# Mutating an antibody Fv against a bacterial DUF2188 domain-containing protein

The starting design was an antibody Fv modelled against the strands and loops of a bacterial DUF2188 domain-containing protein, with its heavy chain making most of the contacts.

Target sequence: MSNTNDRMVYRRANGDWVNKKNGSSRASSVHDTQAGAIDAARANLIHQGGGELTTKGRNGRIRSKDTIGGGNDPCPPRDKEH

Starting design: VH: QVQLVQSGAEVKKPGSSVKVSCKASGGTFSNSEISWVRQAPGQGLEWMGWIDLYDGDTNYAQKFQGRVIITADESSNTAYMELNSLKSEDTAVYYCAKLTLVYSLEEDEDSDILSIIWGQGTMVTVSS VL: DIVLTQTPLSLPVSLGDQASISCRSSQSAPSSYIAGSIHWYLQKPGQSPKLLIYKISNRASGVPDRFSGSGSGTDFTLKISRVEAEDLGVYFCSQRSKSSPLTFGAGTKLELK

Binder residues carry H: (heavy) or L: (light), and target residues have no prefix. Numbering is sequential along each chain and follows no antibody scheme.

In CDR-H2, H:Asp55 and H:Asp57 formed salt bridges with Arg12, while H:Tyr54 lay against Tyr10. In CDR-H3, H:Asp112 paired with Arg11 and Arg58. The light chain touched Asn14, Val30 and Asp32. All structures and outcomes here came from computational prediction, not measurement. Each round was compared with the parent sequence, meaning the best design up to that point.

## Round 1: H:p.Asp57Leu

Leucine replaced H:Asp57, a salt-bridge partner of Arg12. Predicted affinity fell. The variant had no reliable pose, plausibly because leucine could not balance the arginine's charge.

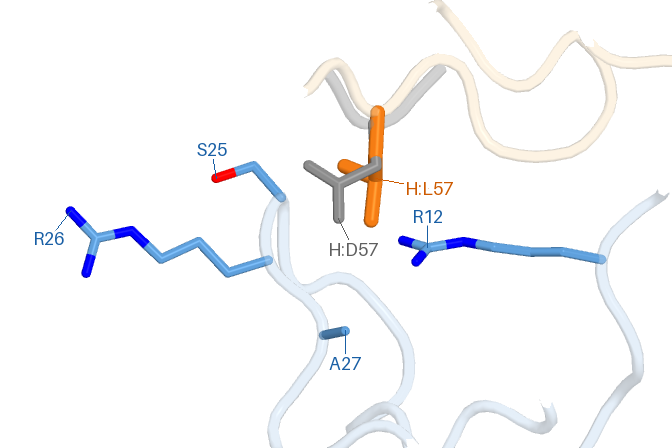
H:p.Asp57Leu near Arg12 and Arg26, with the old side chain gray, the new one orange and target residues blue. In every panel, a dashed line is a polar contact in that particular model; the text counts only contacts that most of the models share.

## Round 2: H:p.Asp52Phe

H:Asp52, which rested against Arg12, became phenylalanine. The mutation was predicted to be harmful, and the binding arrangement became uncertain. In this background, losing an acid or adding bulk beside Arg12 may have been costly.

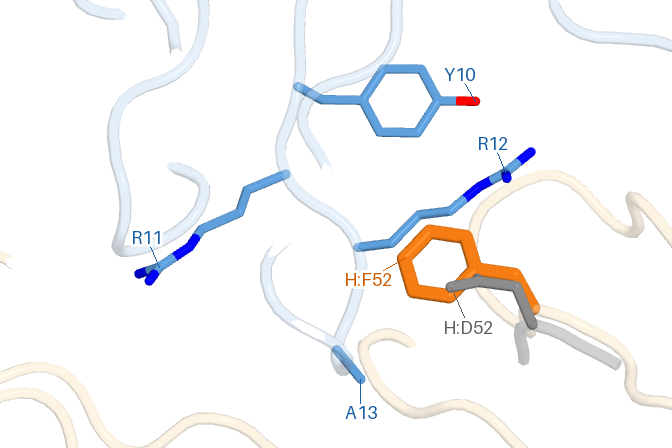
H:p.Asp52Phe beside the target stretch from Tyr10 to Ala13.

## Round 3: H:p.Tyr103Val

In CDR-H3, H:Tyr103 touched Asn59 and was changed to valine. This was expected to enhance affinity and was carried forward. H:Val103 contacted both Arg58 and Asn59, suggesting that a compact, branched side chain fitted this target loop better.

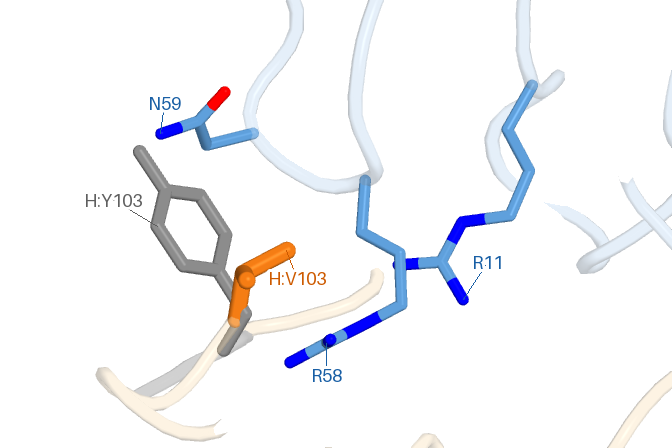
H:p.Tyr103Val with Arg11, Arg58 and Asn59.

## Round 4: H:p.Glu33Leu, H:p.Ser104Val, H:p.Asp108Gly, L:p.Ala35Ser

H:Glu33 had hydrogen-bonded to Asn14. H:Ser104 and H:Asp108 grazed Arg58, and L:Ala35 brushed Asn14, Gly15, Asp16 and Asp32. With all four mutated, predicted affinity fell sharply, and no dependable pose emerged. Leucine could not preserve the bond to Asn14, one possible cause among several.

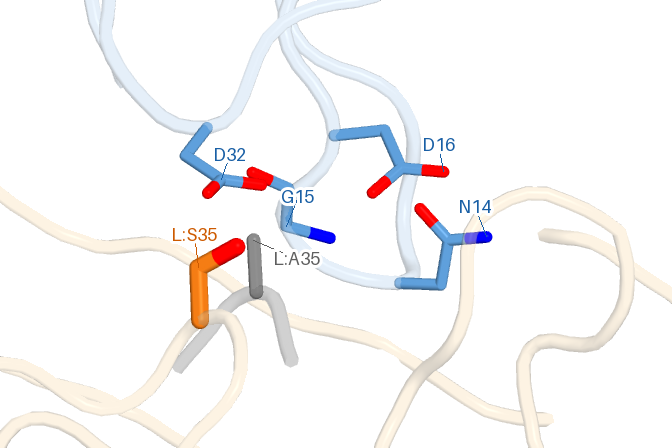
L:p.Ala35Ser overlaid on the parent pose near Asn14, Gly15, Asp16 and Asp32.

## Round 5: H:p.Leu101Tyr, H:p.Ser104Tyr

Tyrosines replaced H:Leu101, which sat against Arg11 and Ala13, and H:Ser104, at the edge of Arg58. The pair was far inferior by the score and could not be placed with confidence. Either ring may have crowded CDR-H3.

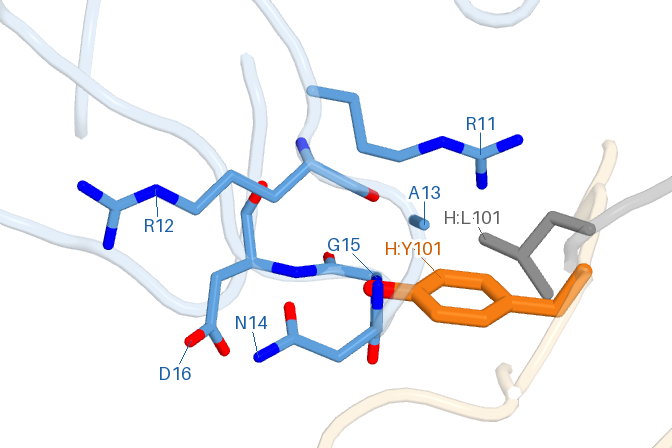
H:p.Leu101Tyr overlaid on the parent pose along Arg11 to Asp16.

## Round 6: H:p.Trp50Phe, H:p.Thr100Arg, H:p.Asp108Leu, L:p.Tyr33Glu

L:Tyr33 had leaned on Asp32 and Thr33. The other contacts were faint: H:Trp50 with Arg12 and Asn14, H:Thr100 with Ala13, and H:Asp108 with Arg58. The set was predicted to be very harmful, leaving no trustworthy pose. Repulsion between the new glutamate and Asp32 may have contributed, but no mutation was isolated.

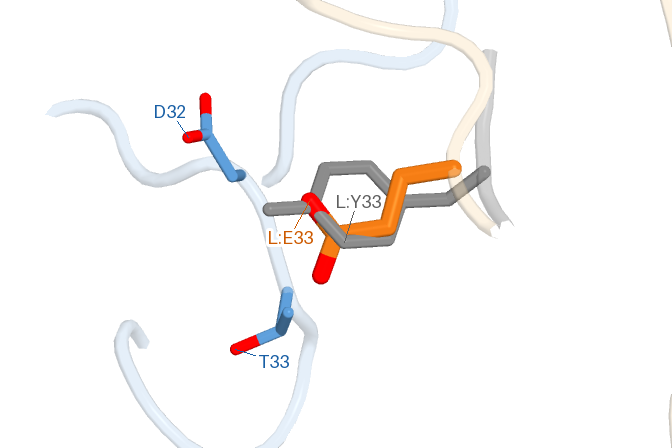
L:p.Tyr33Glu overlaid on the parent pose beside Asp32 and Thr33.

## Round 7: H:p.Asp55Asn

H:Asp55 touched and hydrogen-bonded to Tyr10 while forming a salt bridge with Arg12. Changing it to asparagine was expected to reduce affinity greatly, and the pose became unreliable. Asparagine is similar in size and can still form hydrogen bonds, so the missing charge was the likeliest cause.

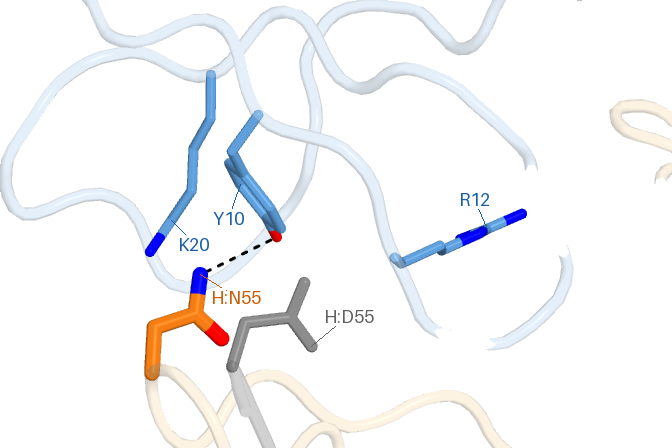
H:p.Asp55Asn with Tyr10, Arg12 and Lys20.

## Round 8: L:p.Arg96Trp

Tryptophan replaced L:Arg96, a CDR-L3 residue lying against Asn14. Predicted affinity fell steeply. No convincing complex emerged, perhaps because a broad, rigid ring could not fit where flexible arginine had.

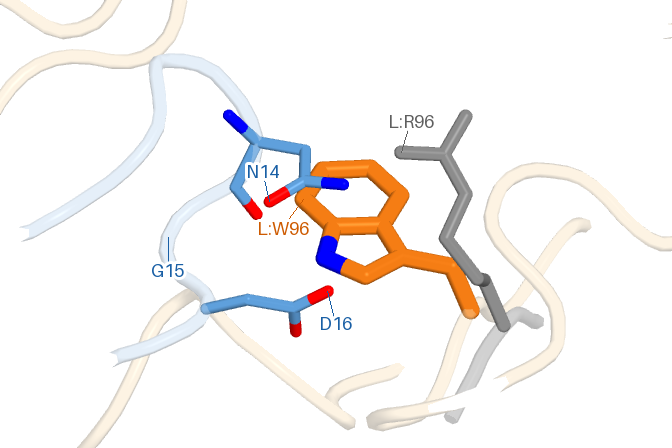
L:p.Arg96Trp overlaid on the parent pose near Asn14, Gly15 and Asp16.

## Round 9: H:p.Leu101Met

H:Leu101, in contact with Arg11 and Ala13, became methionine. The mutation was predicted to be harmless but offered no clear gain, so leucine stayed. Methionine kept both contacts, consistent with tolerance for similarly sized hydrophobic residues.

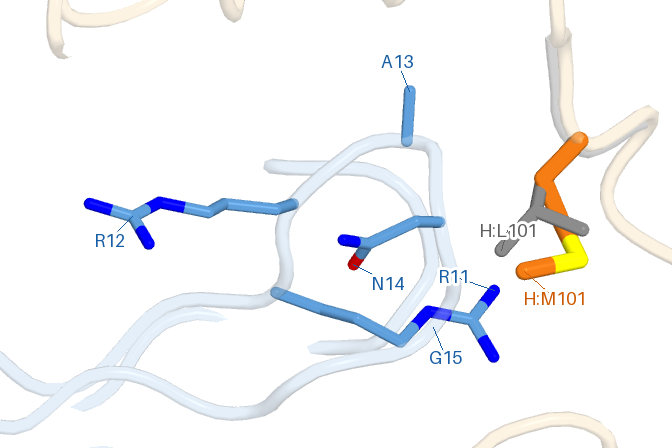
H:p.Leu101Met alongside Arg11 to Gly15.

## Round 10: H:p.Tyr54Ile

H:Tyr54 lay against Tyr10 and hydrogen-bonded to Lys56. With isoleucine there, predicted affinity rose, and the variant became the parent sequence.

H:Ile54 touched Tyr10, Arg12 and Ala13, and H:Asp52 gained a hydrogen bond to the Ala13 backbone. The Lys56 bond disappeared, as did contacts of H:Leu99 with Ala13 and H:Leu101 with Arg11. The smaller residue may have let CDR-H2 settle closer.

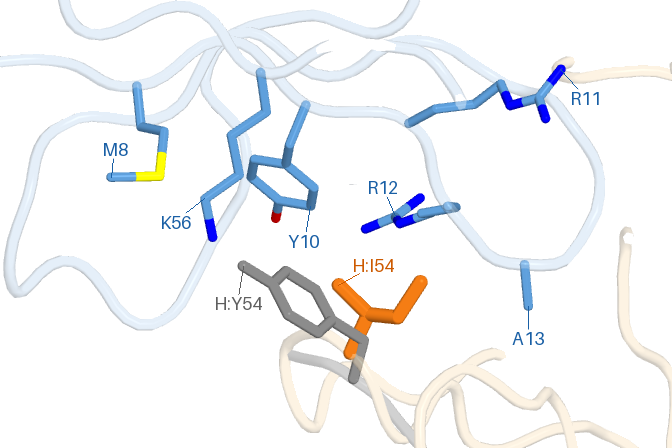
H:p.Tyr54Ile with target residues including Tyr10, Arg12, Ala13 and Lys56.

## Round 11: H:p.Asp52Phe, H:p.Leu99Gln, L:p.Ala35Ser, L:p.Gly36Tyr

H:Asp52 had touched Arg12 and bonded to the Ala13 backbone. H:Leu99 contacted Asn14, L:Ala35 contacted Gly15, and L:Gly36 had no consistent target partner. The combination was predicted to be helpful, and all four mutations were kept.

H:Phe52 lay against Arg12 and Asn14. New hydrogen bonds joined H:Gln99 to the Ala13 backbone, L:Ser35 to the Asn14 backbone and L:Tyr36 to Asp16. Elsewhere, H:Asn31 bonded to the backbones of Arg11 and Ala13, and H:Asp57 added packing against Arg12. Contacts were lost between H:Ile54 and Ala13, L:Arg96 and Asn14, and L:Lys98 and Val30.

The phenylalanine had been unfavorable alone in round 2. The new polar network or neighboring H:Ile54 may have accommodated it, but no single mutation could be credited.

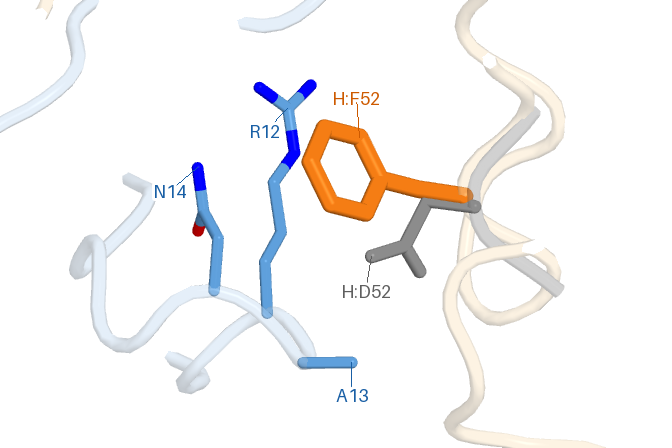
H:p.Asp52Phe with Arg12, Ala13 and Asn14.

## Round 12: H:p.Val103Leu

H:Val103, resting on Arg58 and Asn59, was lengthened to leucine. The result was inferior by the score, although both contacts remained. Arg58 gained a backbone hydrogen bond with H:Ser104 and a salt bridge with H:Glu107 but lost its backbone bond with H:Leu105, while H:Glu109 bonded to Trp17. These contacts did not explain the decline, though valine may simply have suited the loop's shape better.

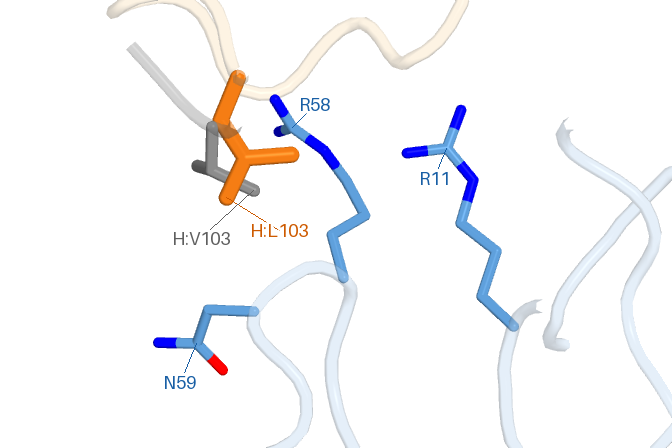
H:p.Val103Leu with Arg11, Arg58 and Asn59.

## Round 13: H:p.Ser32Ile, H:p.Phe52Trp

Larger residues replaced H:Ser32, which skimmed Ala13, and H:Phe52, which lay against Arg12 and Asn14. Together they were expected to reduce affinity substantially. The variant lacked a reliable pose, possibly from crowding around Ala13.

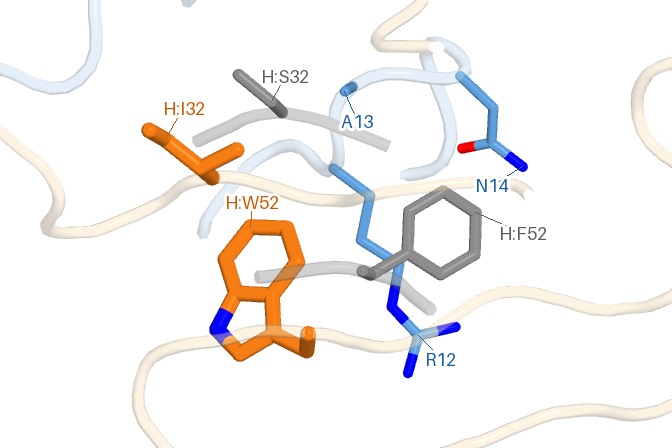
H:p.Phe52Trp and H:p.Ser32Ile overlaid on the parent pose near Arg12, Ala13 and Asn14.

## Round 14: H:p.Val102Glu, H:p.Asp108Gly

H:Val102 had no persistent target contact, and H:Asp108 only grazed Arg58. The double mutant was superior by the score and became the parent sequence. Neither new residue consistently touched the target, and backbone hydrogen bonds from H:Leu105 and H:Glu106 to Arg58 were lost. The contacts left the gain unexplained, though glycine may have eased the conformation of CDR-H3.

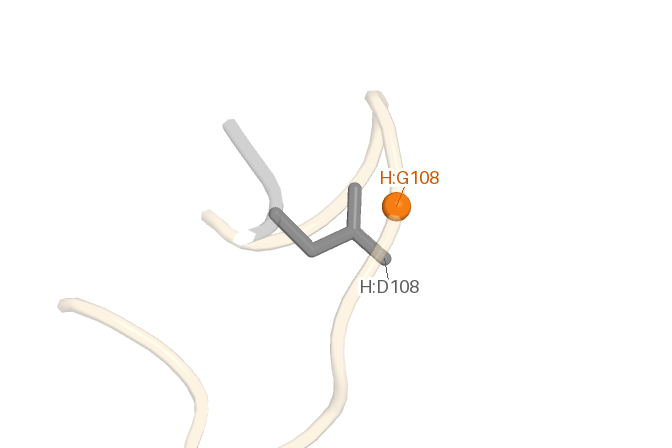
H:p.Asp108Gly, with no target residue near enough to draw.

## Round 15: H:p.Phe52Lys, H:p.Ser111Gly

H:Phe52 had contacted Arg12 and Asn14, while H:Ser111 brushed Arg58. Mutating both was predicted to be strongly harmful, and the pose was uncertain. Lysine may have repelled Arg12, though the glycine could also have contributed.

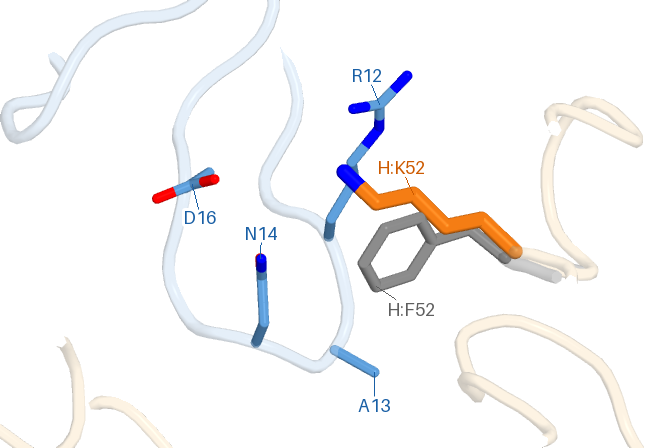
H:p.Phe52Lys overlaid on the parent pose near Arg12, Ala13, Asn14 and Asp16.

## Round 16: H:p.Asp57Pro, L:p.Tyr33Asp

H:Asp57 formed a salt bridge with Arg12. L:Tyr33 by now touched Gly15 and Asp32 and hydrogen-bonded to Asp16 and the Gly15 backbone. Predicted affinity fell markedly when both were replaced, and no credible pose remained. Proline removed a charge partner for Arg12, and aspartate put an acid near Asp16 and Asp32. Either could have been responsible.

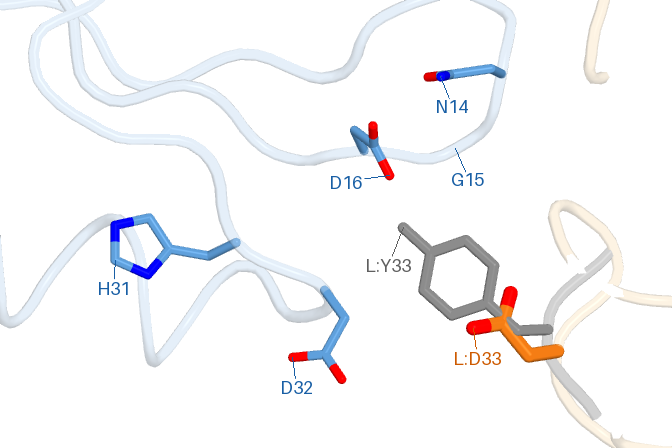
L:p.Tyr33Asp overlaid on the parent pose near Gly15, Asp16 and Asp32.

## Round 17: H:p.Ser32Tyr, H:p.Phe52Tyr

Tyrosines replaced H:Ser32, in faint contact with Ala13, and H:Phe52, which rested on Arg12 and Asn14. The variant was far inferior by the score. H:Tyr32 still only skimmed Ala13, while H:Tyr52 touched Arg12, Ala13 and Asn14 and hydrogen-bonded to Asn14. The added contacts did not account for the loss, which may have reflected strain from extra bulk.

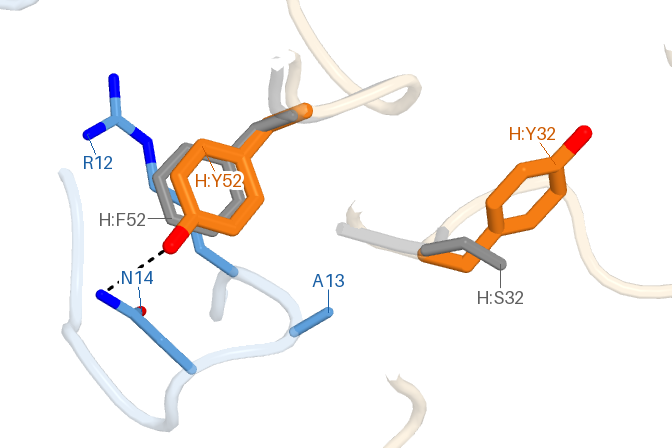
H:p.Phe52Tyr and H:p.Ser32Tyr with Arg12, Ala13 and Asn14.

## The resulting design

The best design came from round 14 and was far superior to the start by the score, with a confidently predicted interface. It carried H:p.Asp52Phe, H:p.Tyr54Ile, H:p.Leu99Gln, H:p.Val102Glu, H:p.Tyr103Val, H:p.Asp108Gly, L:p.Ala35Ser and L:p.Gly36Tyr.

Final design: VH: QVQLVQSGAEVKKPGSSVKVSCKASGGTFSNSEISWVRQAPGQGLEWMGWIFLIDGDTNYAQKFQGRVIITADESSNTAYMELNSLKSEDTAVYYCAKQTLEVSLEEGEDSDILSIIWGQGTMVTVSS VL: DIVLTQTPLSLPVSLGDQASISCRSSQSAPSSYISYSIHWYLQKPGQSPKLLIYKISNRASGVPDRFSGSGSGTDFTLKISRVEAEDLGVYFCSQRSKSSPLTFGAGTKLELK

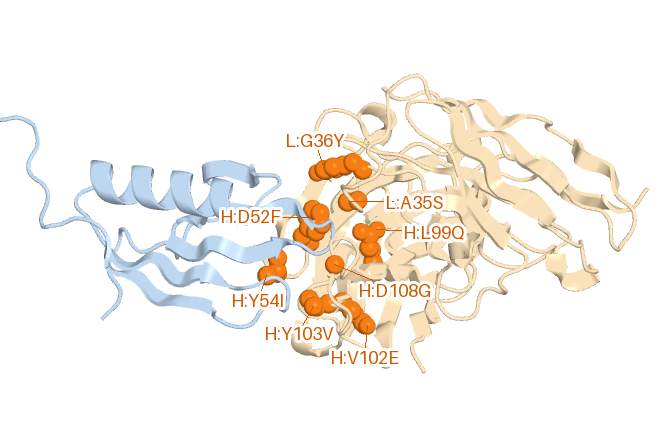
The final complex, with the target pale blue, the binder pale orange and side chains differing from the start as orange spheres.

## What the target wants from a binder

The predictions favored acids facing the target's arginines. H:Asp55 and H:Asp57 held Arg12, and even asparagine was a poor substitute at H:55. H:Asp112 paired with Arg11 and Arg58, although it was never varied.

They also favored modest hydrophobic residues: isoleucine at H:54 against Tyr10, valine at H:103 against Arg58 and Asn59, and leucine or methionine at H:101 beside Ala13. Along Arg11 to Asp16, the preferred design used hydrogen-bonding residues, namely H:Asn31, H:Gln99, L:Tyr33, L:Ser35 and L:Tyr36, mostly directed at the target's backbone. Phenylalanine at H:52 was favored only as part of a combination.

The predictions argued against neutralizing H:Asp55 or H:Asp57, enlarging H:Val103 or placing tryptophan at L:96. Less certainly, because the mutations came in groups, they disfavored acids at L:33, lysine at H:52, and larger replacements for H:Ser32, H:Phe52 and H:Leu101.